Researcher: Let's begin with the target, a helix-turn-helix transcriptional regulator from Burkholderiaceae, and the 70-residue minibinder designed against it.
Target sequence: MLSLSPTSSSSSAPDLAGANRHAARVPDRVSRAVERAVNFIDACFAEPISLSELAAVAELSISRFAVRFSAEIGVSPQQYVRLVRVRHAQRLLRRGMPPSIVAAEVGFFDQSHLCRHFKRVLGITPGEWLSTNG
Starting design: QDLRDLLDSGASPEEVREQLQRAVEALRGPPDGRSAFRQLGVEFFARYRPDEDEQEEQAEIFREAFRELR

This is the structural model for those sequences.
């Protein structure tokens, strides 16, 4: 049932609304297993989340979890965590938090890792993003 | 009484929030407190299903707890 229902204003996950172009989208219908994992990621993304922890939350084996999550969400669990981290990094950067501190706050290893993943997700560095956004 | 028993008893959102805050306080001292709180999160999110409107609030409670445990 994933064929079409991006029902218009169903971006009912407001924390994703501003970054949905580049962030993972949460479909209107996900299994309970995937829903549990998404809720856990939203709460714990800044921590070192393992795939085994996500699978445990979903009550699935690791391989079944990864397959189902990717099928329902559209990206791997690891990519989803990175997208959530980048979305939160944008908010902290706009508040003026230094990038080295932002990296730690959202769960990237260091500023270099933040910049690399931020650019991979948004196409520009945090510095470029701040100067144009905005 | 741990969070599991509270959830099984039908606790209000306020009681859940209070229990999570007590868990943060208990875990502040030990060196593995963040890891222990993350495991509590695994159990919480495996059992508790928030309403759409509550999901972000609960996520924020956990995020703040992890910041306090750093």
């Amino acid at each position: 049932m994933l064929s079409l229902s991006p029902t218009s204003s169903s971006s009912s996950a407001p924390d994703l609304a501003g970054a949905n172009r580049h962030a993972a989208r949460v479909p209107d219908r996900v299994s309970r297993a995937v829903e549990r994992a998404v809720n856990f990621i939203d709460a714990c993304f800044a921590e070192p989340i393992s795939l085994s922890e996500l699978a445990a939350v979903a009550e699935l084996s690791i391989s079944r979890f990864a397959v189902r999550f990717s099928a329902e969400i559209g990206v791997s669990p690891q990519q989803y965590v990175r997208l959530v981290r980048v979305r939160h990094a944008q908010r902290l950067l706009r508040r003026g938090m230094p990038p080295s501190i932002v990296a730690a706050e959202v769960g990237f290893f260091d500023q270099s890792h933040l910049c690399r993943h931020f650019k991979r997700v948004l196409g520009i560095t945090p510095g470029e993003w701040l100067s144009t956004n905005g | 009484q741990d969070l599991r028993d509270l959830l099984d008893s039908g606790a209000s959102p306020e009681e859940v929030r209070e229990q999570l805050q007590r868990a943060v306080e208990a875990l502040r001292g030990p060196p593995d407190g963040r890891s222990a709180f993350r495991q509590l999160g695994v159990e919480f999110f495996a059992r508790y299903r928030p309403d759409e409107d509550e999901q972000e609030e609960q996520a924020e409670i956990f995020r703040e707890a992890f910041r306090e445990l750093r």
How does the starting design sit?

Modeller: Its helices 2 and 3 lie against the target's helices and the loop around Phe45 to Pro48. On helix 2, the binder's Arg34 and Arg38 form salt bridges with the target's Glu47, and Arg38 also reaches Glu53. Val42, Phe45 and Ala46 cover a greasy patch including the target's Phe40 and Val57. On helix 3, Gln55 hydrogen-bonds to the target's Asn39 and Asp42, Ala59 and Phe62 pack near Ala43, Arg63 hydrogen-bonds to the backbone of Asp42, and Phe66 covers Cys44. In the loop between those helices, Arg49 pairs with Glu35 but crowds Arg32, which has the same charge. Arg70 pairs with Glu105. All of this is computed, structures and outcomes alike; nothing is measured, and the predicted effects on binding may be wrong.

Researcher: The first mutant combines Val42 to Ile, in the middle of helix 2, with Pro50 to Met in the loop. Is it a stronger or weaker binder than the working design?

Modeller: Weaker, by a large predicted margin, so the working design stays. Val42 fits among the target's Phe40, Glu53, Ala56 and Val57, while Pro50 has no steady contact. The mutant has no reliable modelled placement. Perhaps Ile is slightly too big for that pocket, but the loop change could also be responsible.

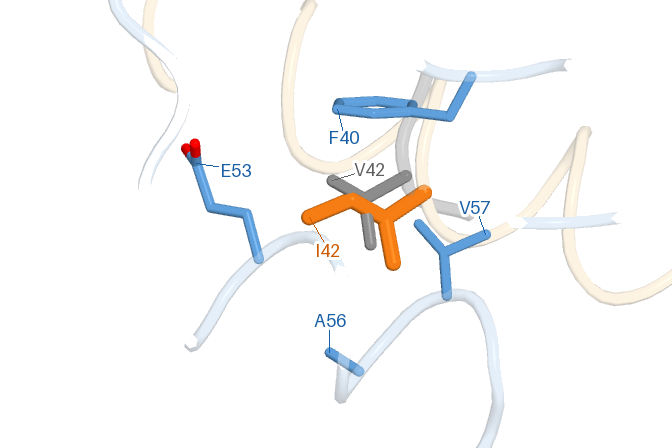
Val42 to Ile, with the old side chain gray, the new one orange, and the target's Phe40, Glu53, Ala56 and Val57 blue. Dashes in these pictures mark polar contacts in a single prediction; the description keeps to bonds found in a majority of the models.

Researcher: Next, Phe45 to Tyr on helix 2 with Pro50 to Asp. Gain, loss or wash?

Modeller: A large predicted loss; the working design is unchanged. Phe45 packs on the target's Asn39, Phe40 and Ala43, but the mutant can't be placed with confidence. Tyr keeps the aromatic ring and adds a hydroxyl, so the contacts don't explain the size of the drop, nor which substitution causes it.

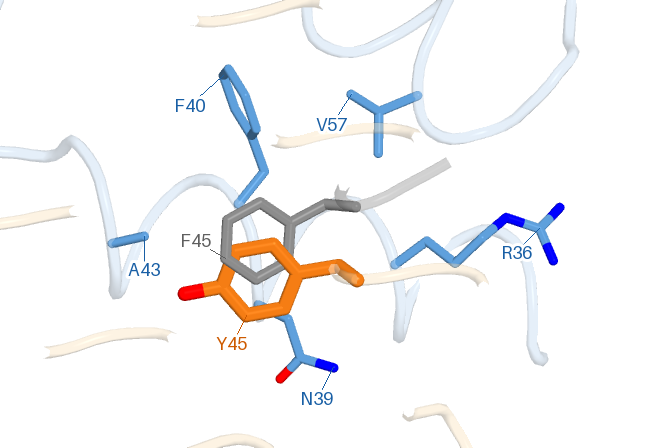
Phe45 to Tyr, shown with the target's Arg36, Asn39, Phe40, Ala43 and Val57.

Researcher: True or false: Ala59 to Glu plus Arg63 to Ala, both on helix 3, makes a weaker binder.

Modeller: True, and much weaker by prediction, so neither is kept. Ala59 packs on the target's Asp42 and Ala43, and Arg63's side chain hydrogen-bonds to Asp42's backbone. No dependable pose remains. Glu59 would probably put a negative charge near the acidic Asp42, though losing Arg63 may matter too.

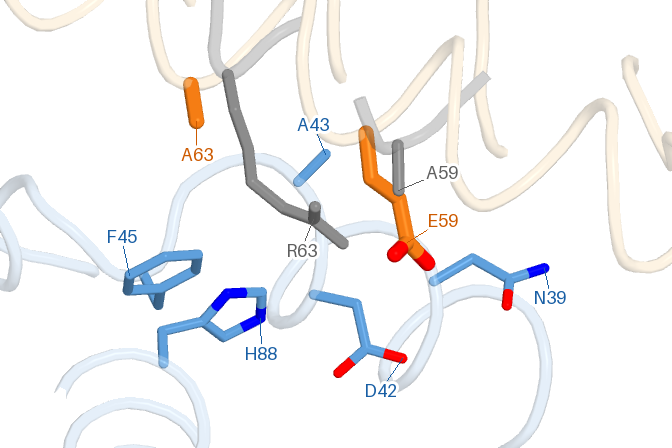
Ala59 to Glu and Arg63 to Ala, shown with the target's Asn39, Asp42, Ala43, Phe45 and His88.

Researcher: Gly41 to Ala on helix 2, with Gln55 to Lys at the start of helix 3: beneficial, detrimental or neutral?

Modeller: Beneficial, by a plain predicted margin, and both substitutions carry forward. Gln55's hydrogen bonds to the target's Asn39 and Asp42 give way to a salt bridge between Lys55 and Glu35. Residue 41 still only grazes the target, now near Phe40 and Cys44. The new charge pairing is a likely reason, but the two changes aren't separated.

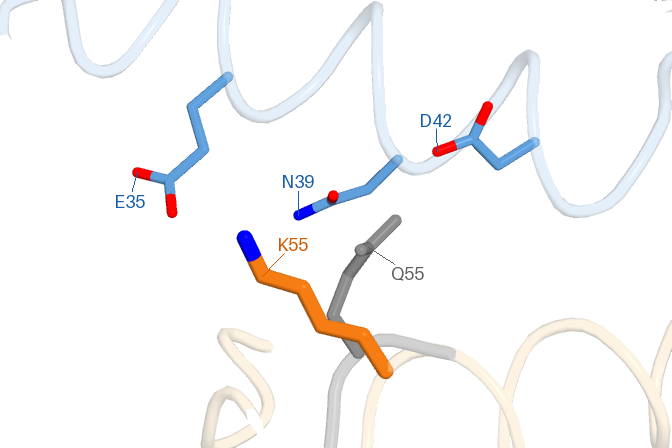
Gln55 to Lys, shown with the target's Glu35, Asn39 and Asp42.

Researcher: What does Arg22 to Lys on helix 1, together with Arg49 to Asp in the loop, do to binding?

Modeller: It is predicted to strengthen it, plainly, and both enter the working design. Residue 22 has no steady target contact before or after. Arg49 sits beside the target's Arg32 while pairing with Glu35; Asp49 instead forms salt bridges with Arg32 and Arg36. Swapping a like charge for an opposite one probably helps.

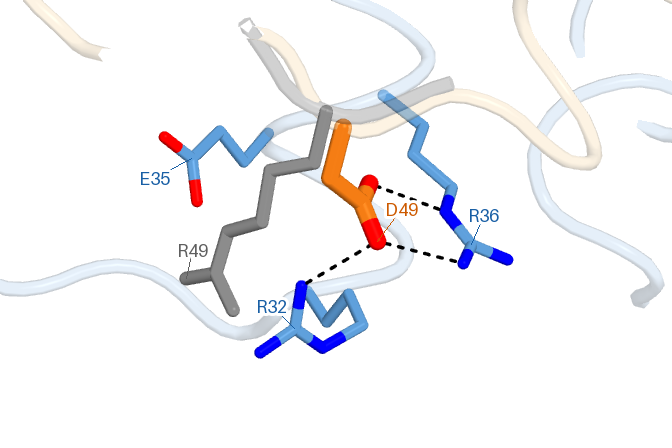
Arg49 to Asp, shown with the target's Arg32, Glu35 and Arg36.

Researcher: Now Ala46 to Thr on helix 2 and Phe62 to Leu on helix 3. Stronger or weaker than the working design?

Modeller: Much weaker by prediction, so both are dropped. Ala46 hydrogen-bonds to the target's Arg36 through its own backbone and packs on Val57, while Phe62 packs on Ala43. The mutant's pose can't be trusted. Thr may be too bulky or too polar beside Val57, but Leu62 isn't cleared.

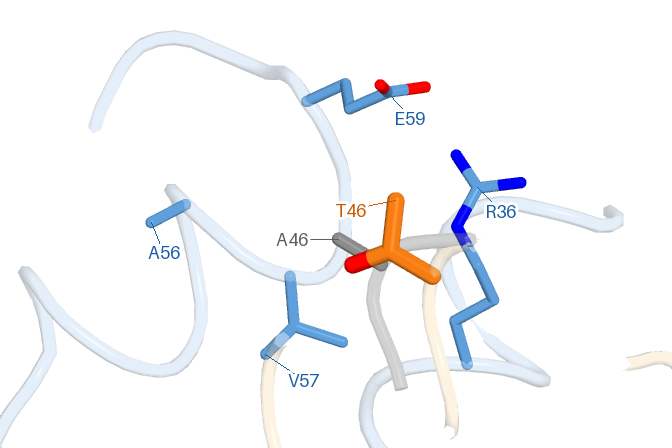
Ala46 to Thr, shown with the target's Arg36, Ala56, Val57 and Glu59.

Researcher: Quick check on Ala41 to Met with Asp49 to Asn: gain, loss or wash?

Modeller: Loss, and a large one by prediction; the working design keeps Ala41 and Asp49. Met41 packs more fully on the target's Phe40 and Cys44, yet Asn49 loses the salt bridges with Arg32 and Arg36, and Arg38 loses its bridge to Glu47. An uncharged Asn probably suits that arginine pair less well, though Met41 may share the blame.

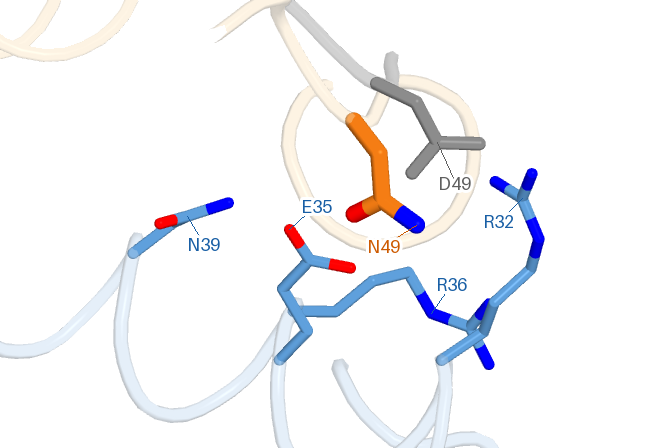
Asp49 to Asn, shown with the target's Arg32, Glu35, Arg36 and Asn39.

Researcher: Phe45 to Tyr comes round again, this time with Ser9 to Pro in the loop after helix 1's opening stretch. True or false: it makes a weaker binder.

Modeller: False; it is predicted to be plainly stronger, and both substitutions are carried forward. Tyr45 packs on the same target residues as Phe45: Asn39, Phe40 and Ala43. Residue 9 has no steady target contact. Two salt bridges even disappear, Arg38 to Glu47 and Asp49 to Arg36, so the contacts don't explain the gain. Tyr45 is evidently tolerated here, which casts some suspicion on Asp50 in the earlier pairing.

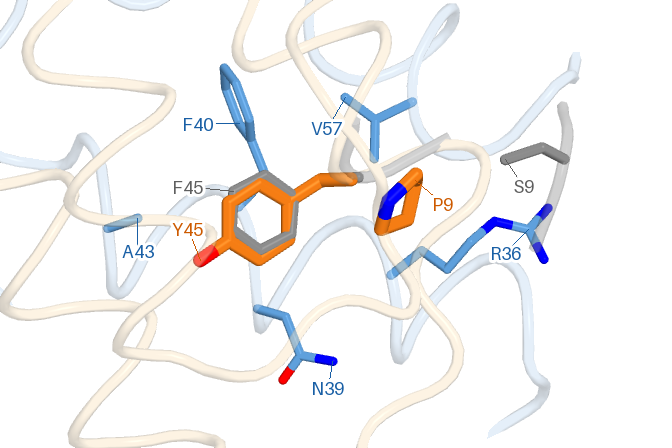
Phe45 to Tyr and Ser9 to Pro, shown with the target's Arg36, Asn39, Phe40, Ala43 and Val57.

Researcher: Ala26 to Arg on helix 1 and Ile61 to Leu on helix 3: beneficial, detrimental or neutral?

Modeller: Neutral by prediction, so the working design stays as it is. Neither position has a steady target contact, before or after. Being away from the interface probably leaves them little influence.

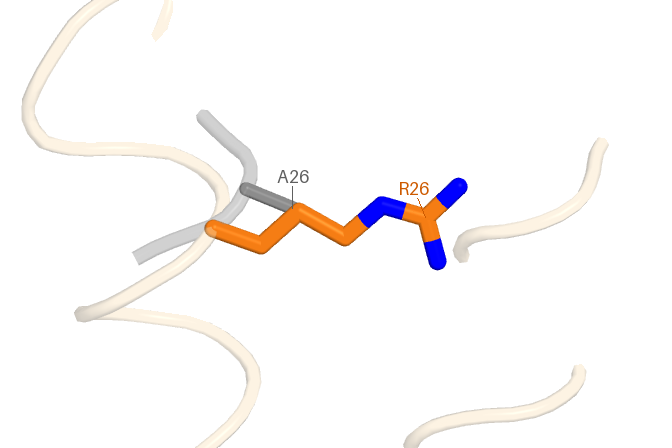
Ala26 to Arg, with no target residue close enough to be drawn.

Researcher: What does Ala26 to Arg do when it comes with Arg47 to Gln, on helix 2?

Modeller: Nothing notable is predicted; binding holds steady and the working design is retained. Arg47, despite its neighbours on helix 2, has no steady target contact, and neither does Gln47. The lost charge presumably has no close partner to miss it.

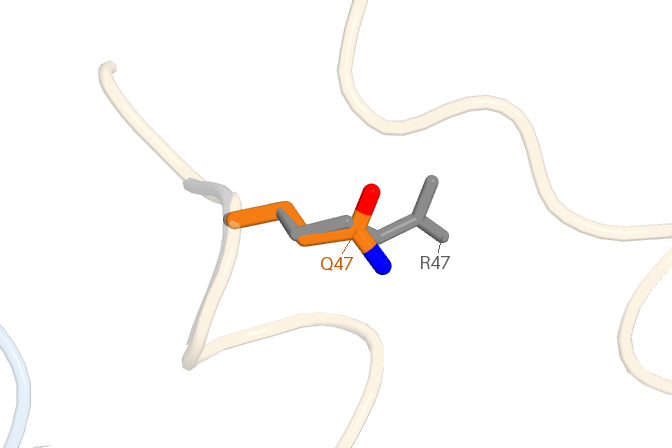
Arg47 to Gln in the mutant with Ala26 to Arg, with no target residue close enough to be drawn.

Researcher: And Arg47 to Gln with Ile61 to Leu: stronger or weaker?

Modeller: Neither; it is predicted to be about on par, and the working design is kept. Gln47 now just grazes the target's Arg36, while Leu61 stays clear of the target. Such a slight contact probably adds little.

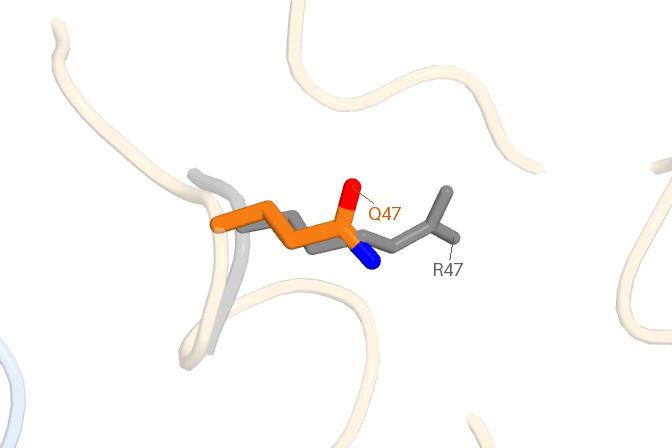
Arg47 to Gln in the mutant with Ile61 to Leu, with no target residue close enough to be drawn.

Researcher: Val42 to Tyr with Arg63 to Ile. Gain, loss or wash?

Modeller: A large predicted loss, and neither is adopted. Val42 packs among the target's Phe40, Glu53, Ala56 and Val57, and the mutant has no credible pose. Tyr is probably too large for the space Val fills, though Ile63 changes at the same time.

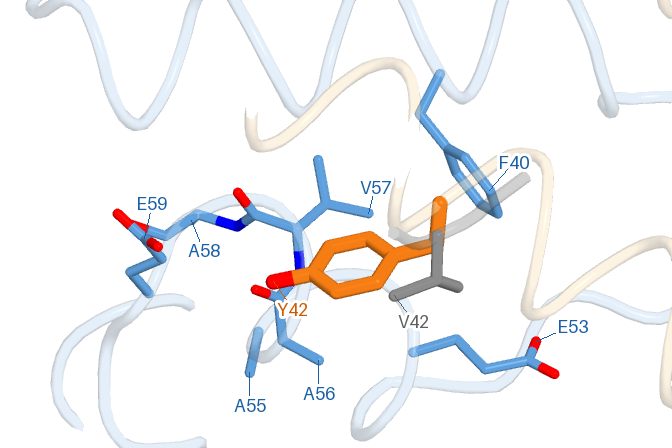
Val42 to Tyr, laid onto the earlier design's pose, with the target's Phe40, Glu53, Ala55, Ala56, Val57, Ala58 and Glu59.

Researcher: True or false: Ala46 to Leu with Lys55 to Pro weakens the binder.

Modeller: True, and heavily by prediction; the working design stands. Leu46 packs on the target's Val57 and Glu59, but the backbone hydrogen bond to Arg36 is gone. Pro55 loses both the salt bridge with Glu35 and the packing on Asn39, and the whole pose shifts. Losing Lys55's charge is a likely contributor, but Leu46's bulk may be another.

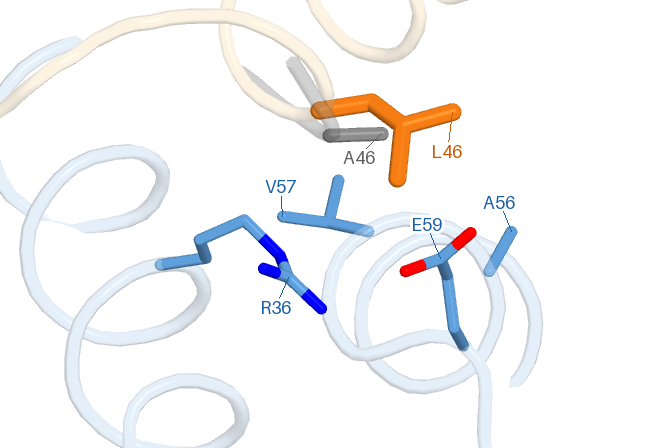
Ala46 to Leu, shown with the target's Arg36, Ala56, Val57 and Glu59.

Researcher: Choose a label for Tyr45 to His with Ala59 to Val.

Modeller: Detrimental, with a large predicted drop, so both are rejected. His45 still packs on the target's Asn39 and Phe40 but trades Ala43 for Val57. Val59 keeps Ala59's contacts with Asp42 and Ala43, while Arg63 loses its hydrogen bond to Asp42's backbone. His is smaller and more polar than Tyr, which may hurt, but these contacts don't fully account for the fall.

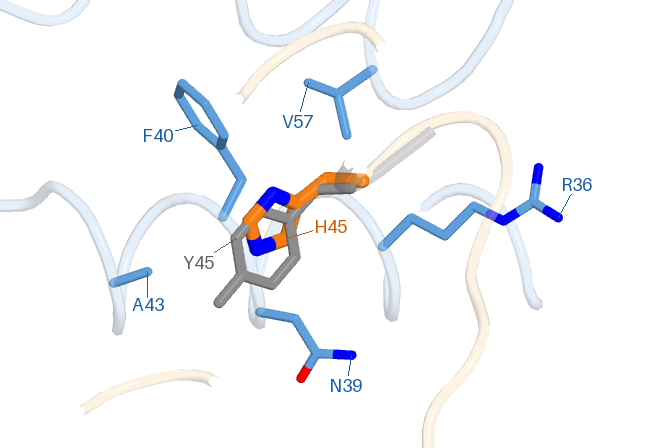
Tyr45 to His, shown with the target's Arg36, Asn39, Phe40, Ala43 and Val57.

Researcher: What do Arg38 to Trp and Ala46 to Gly, both on helix 2, do to binding?

Modeller: They are predicted to weaken it greatly, and the working design is unchanged. Trp38 gains packing on the target's Phe40, Cys44 and Ile49, but its salt bridge with Glu53 becomes only a hydrogen bond. Gly46 keeps the backbone hydrogen bond to Arg36 and loses the packing on Val57. Removing a positive charge beside acidic Glu47 and Glu53 probably costs more than the added packing returns.

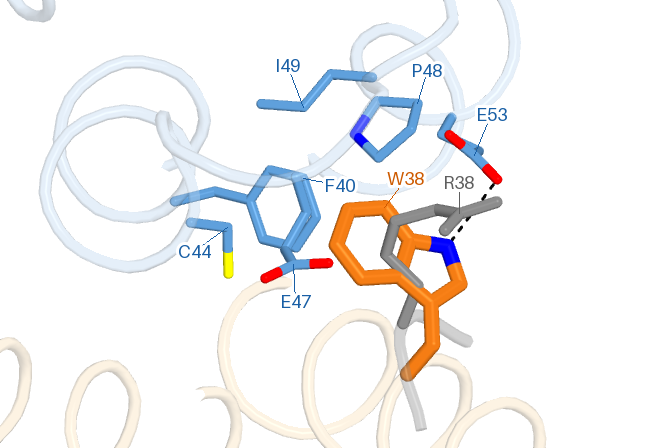
Arg38 to Trp, shown with the target's Phe40, Cys44, Glu47, Pro48, Ile49 and Glu53.

Researcher: On helix 3, Phe62 to Met and Arg63 to Ile. Is this mutant stronger or weaker?

Modeller: Neither; the prediction puts it level with the working design, which remains in place. Met62 still packs on the target's Ala43. Ile63 gives up the hydrogen bond to Asp42's backbone but keeps packing on Ala43 and Phe45. Retained greasy contact probably compensates, and this makes Ile63 a less likely culprit in the failed Tyr42 mutant.

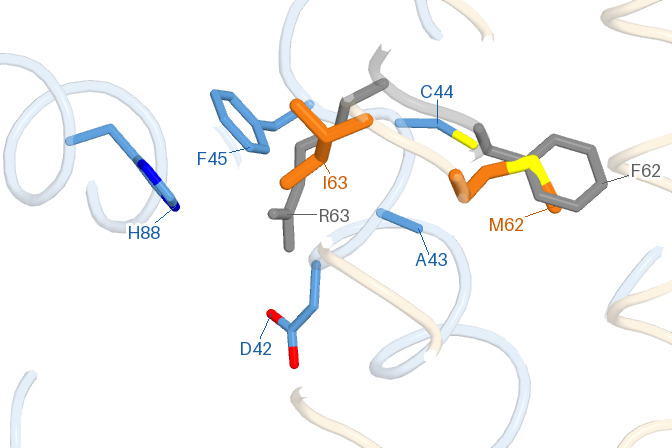
Phe62 to Met and Arg63 to Ile, shown with the target's Asp42, Ala43, Cys44, Phe45 and His88.

Researcher: Tyr45 to Trp with Phe66 to Arg, near the end of helix 3: gain, loss or wash?

Modeller: A large predicted loss, so neither is taken up. Trp45 packs on the same three target residues as Tyr45. Arg66 gives up Cys44 for a salt bridge with Glu47, while Arg34 loses its own bridge to that Glu. The new charge may simply compete with Arg34, though Trp45's size could also matter.

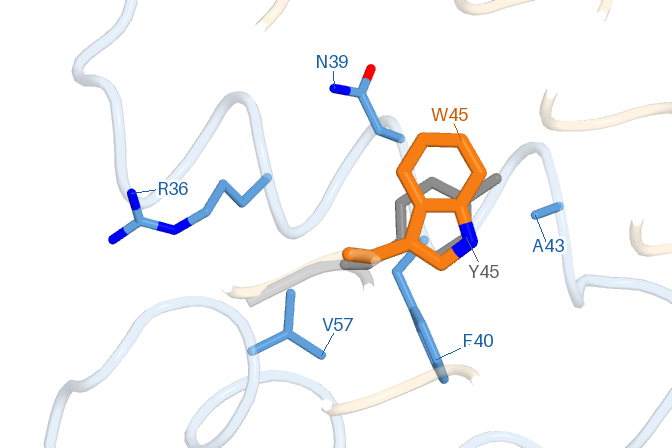
Tyr45 to Trp, shown with the target's Arg36, Asn39, Phe40, Ala43 and Val57.

Researcher: So which design ends up best?

Modeller: The one carrying Ser9 to Pro, Arg22 to Lys, Gly41 to Ala, Phe45 to Tyr, Arg49 to Asp and Gln55 to Lys. It is predicted to be far better than the start.
Final design: QDLRDLLDPGASPEEVREQLQKAVEALRGPPDGRSAFRQLAVEFYARYDPDEDEKEEQAEIFREAFRELR

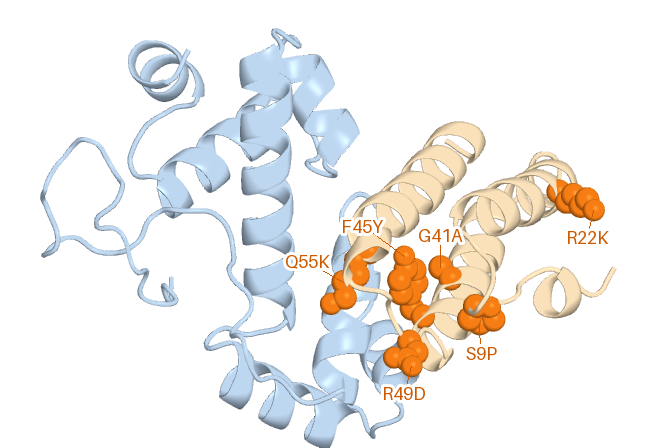
The whole final complex, target pale blue and binder pale orange, with side chains that differ from the start as orange spheres.

Researcher: What does this target want from a binder?

Modeller: The predictions favor a greasy centre framed by matched charges. On helix 2, keep small Val42 and Ala46 against the target's Phe40 and Val57: every substitution tried at either place came with a large loss, though always alongside another change. Position 45 wants an aromatic that packs on Asn39, Phe40 and Ala43; Tyr serves well, while His and Trp appear only in failed pairs.

For charge, keep Arg34 and Arg38 facing acidic Glu47 and Glu53, and Lys55 facing Glu35. An acidic residue at 49 suits the neighbourhood of Arg32 and Arg36, although its modelled contacts come and go. Arg70 facing Glu105 looks sensible but is untested.

On helix 3, keep Ala59 small and uncharged, and Phe66 greasy. Position 62 accepts Met, and 63 accepts Ile, at least together. Positions 26, 47 and 61 have little predicted effect. Avoid bulk at 42 and 46, negative charge beside Asp42, and trading a well-paired charge for extra packing. Because substitutions always came in pairs, these are leanings, not proofs.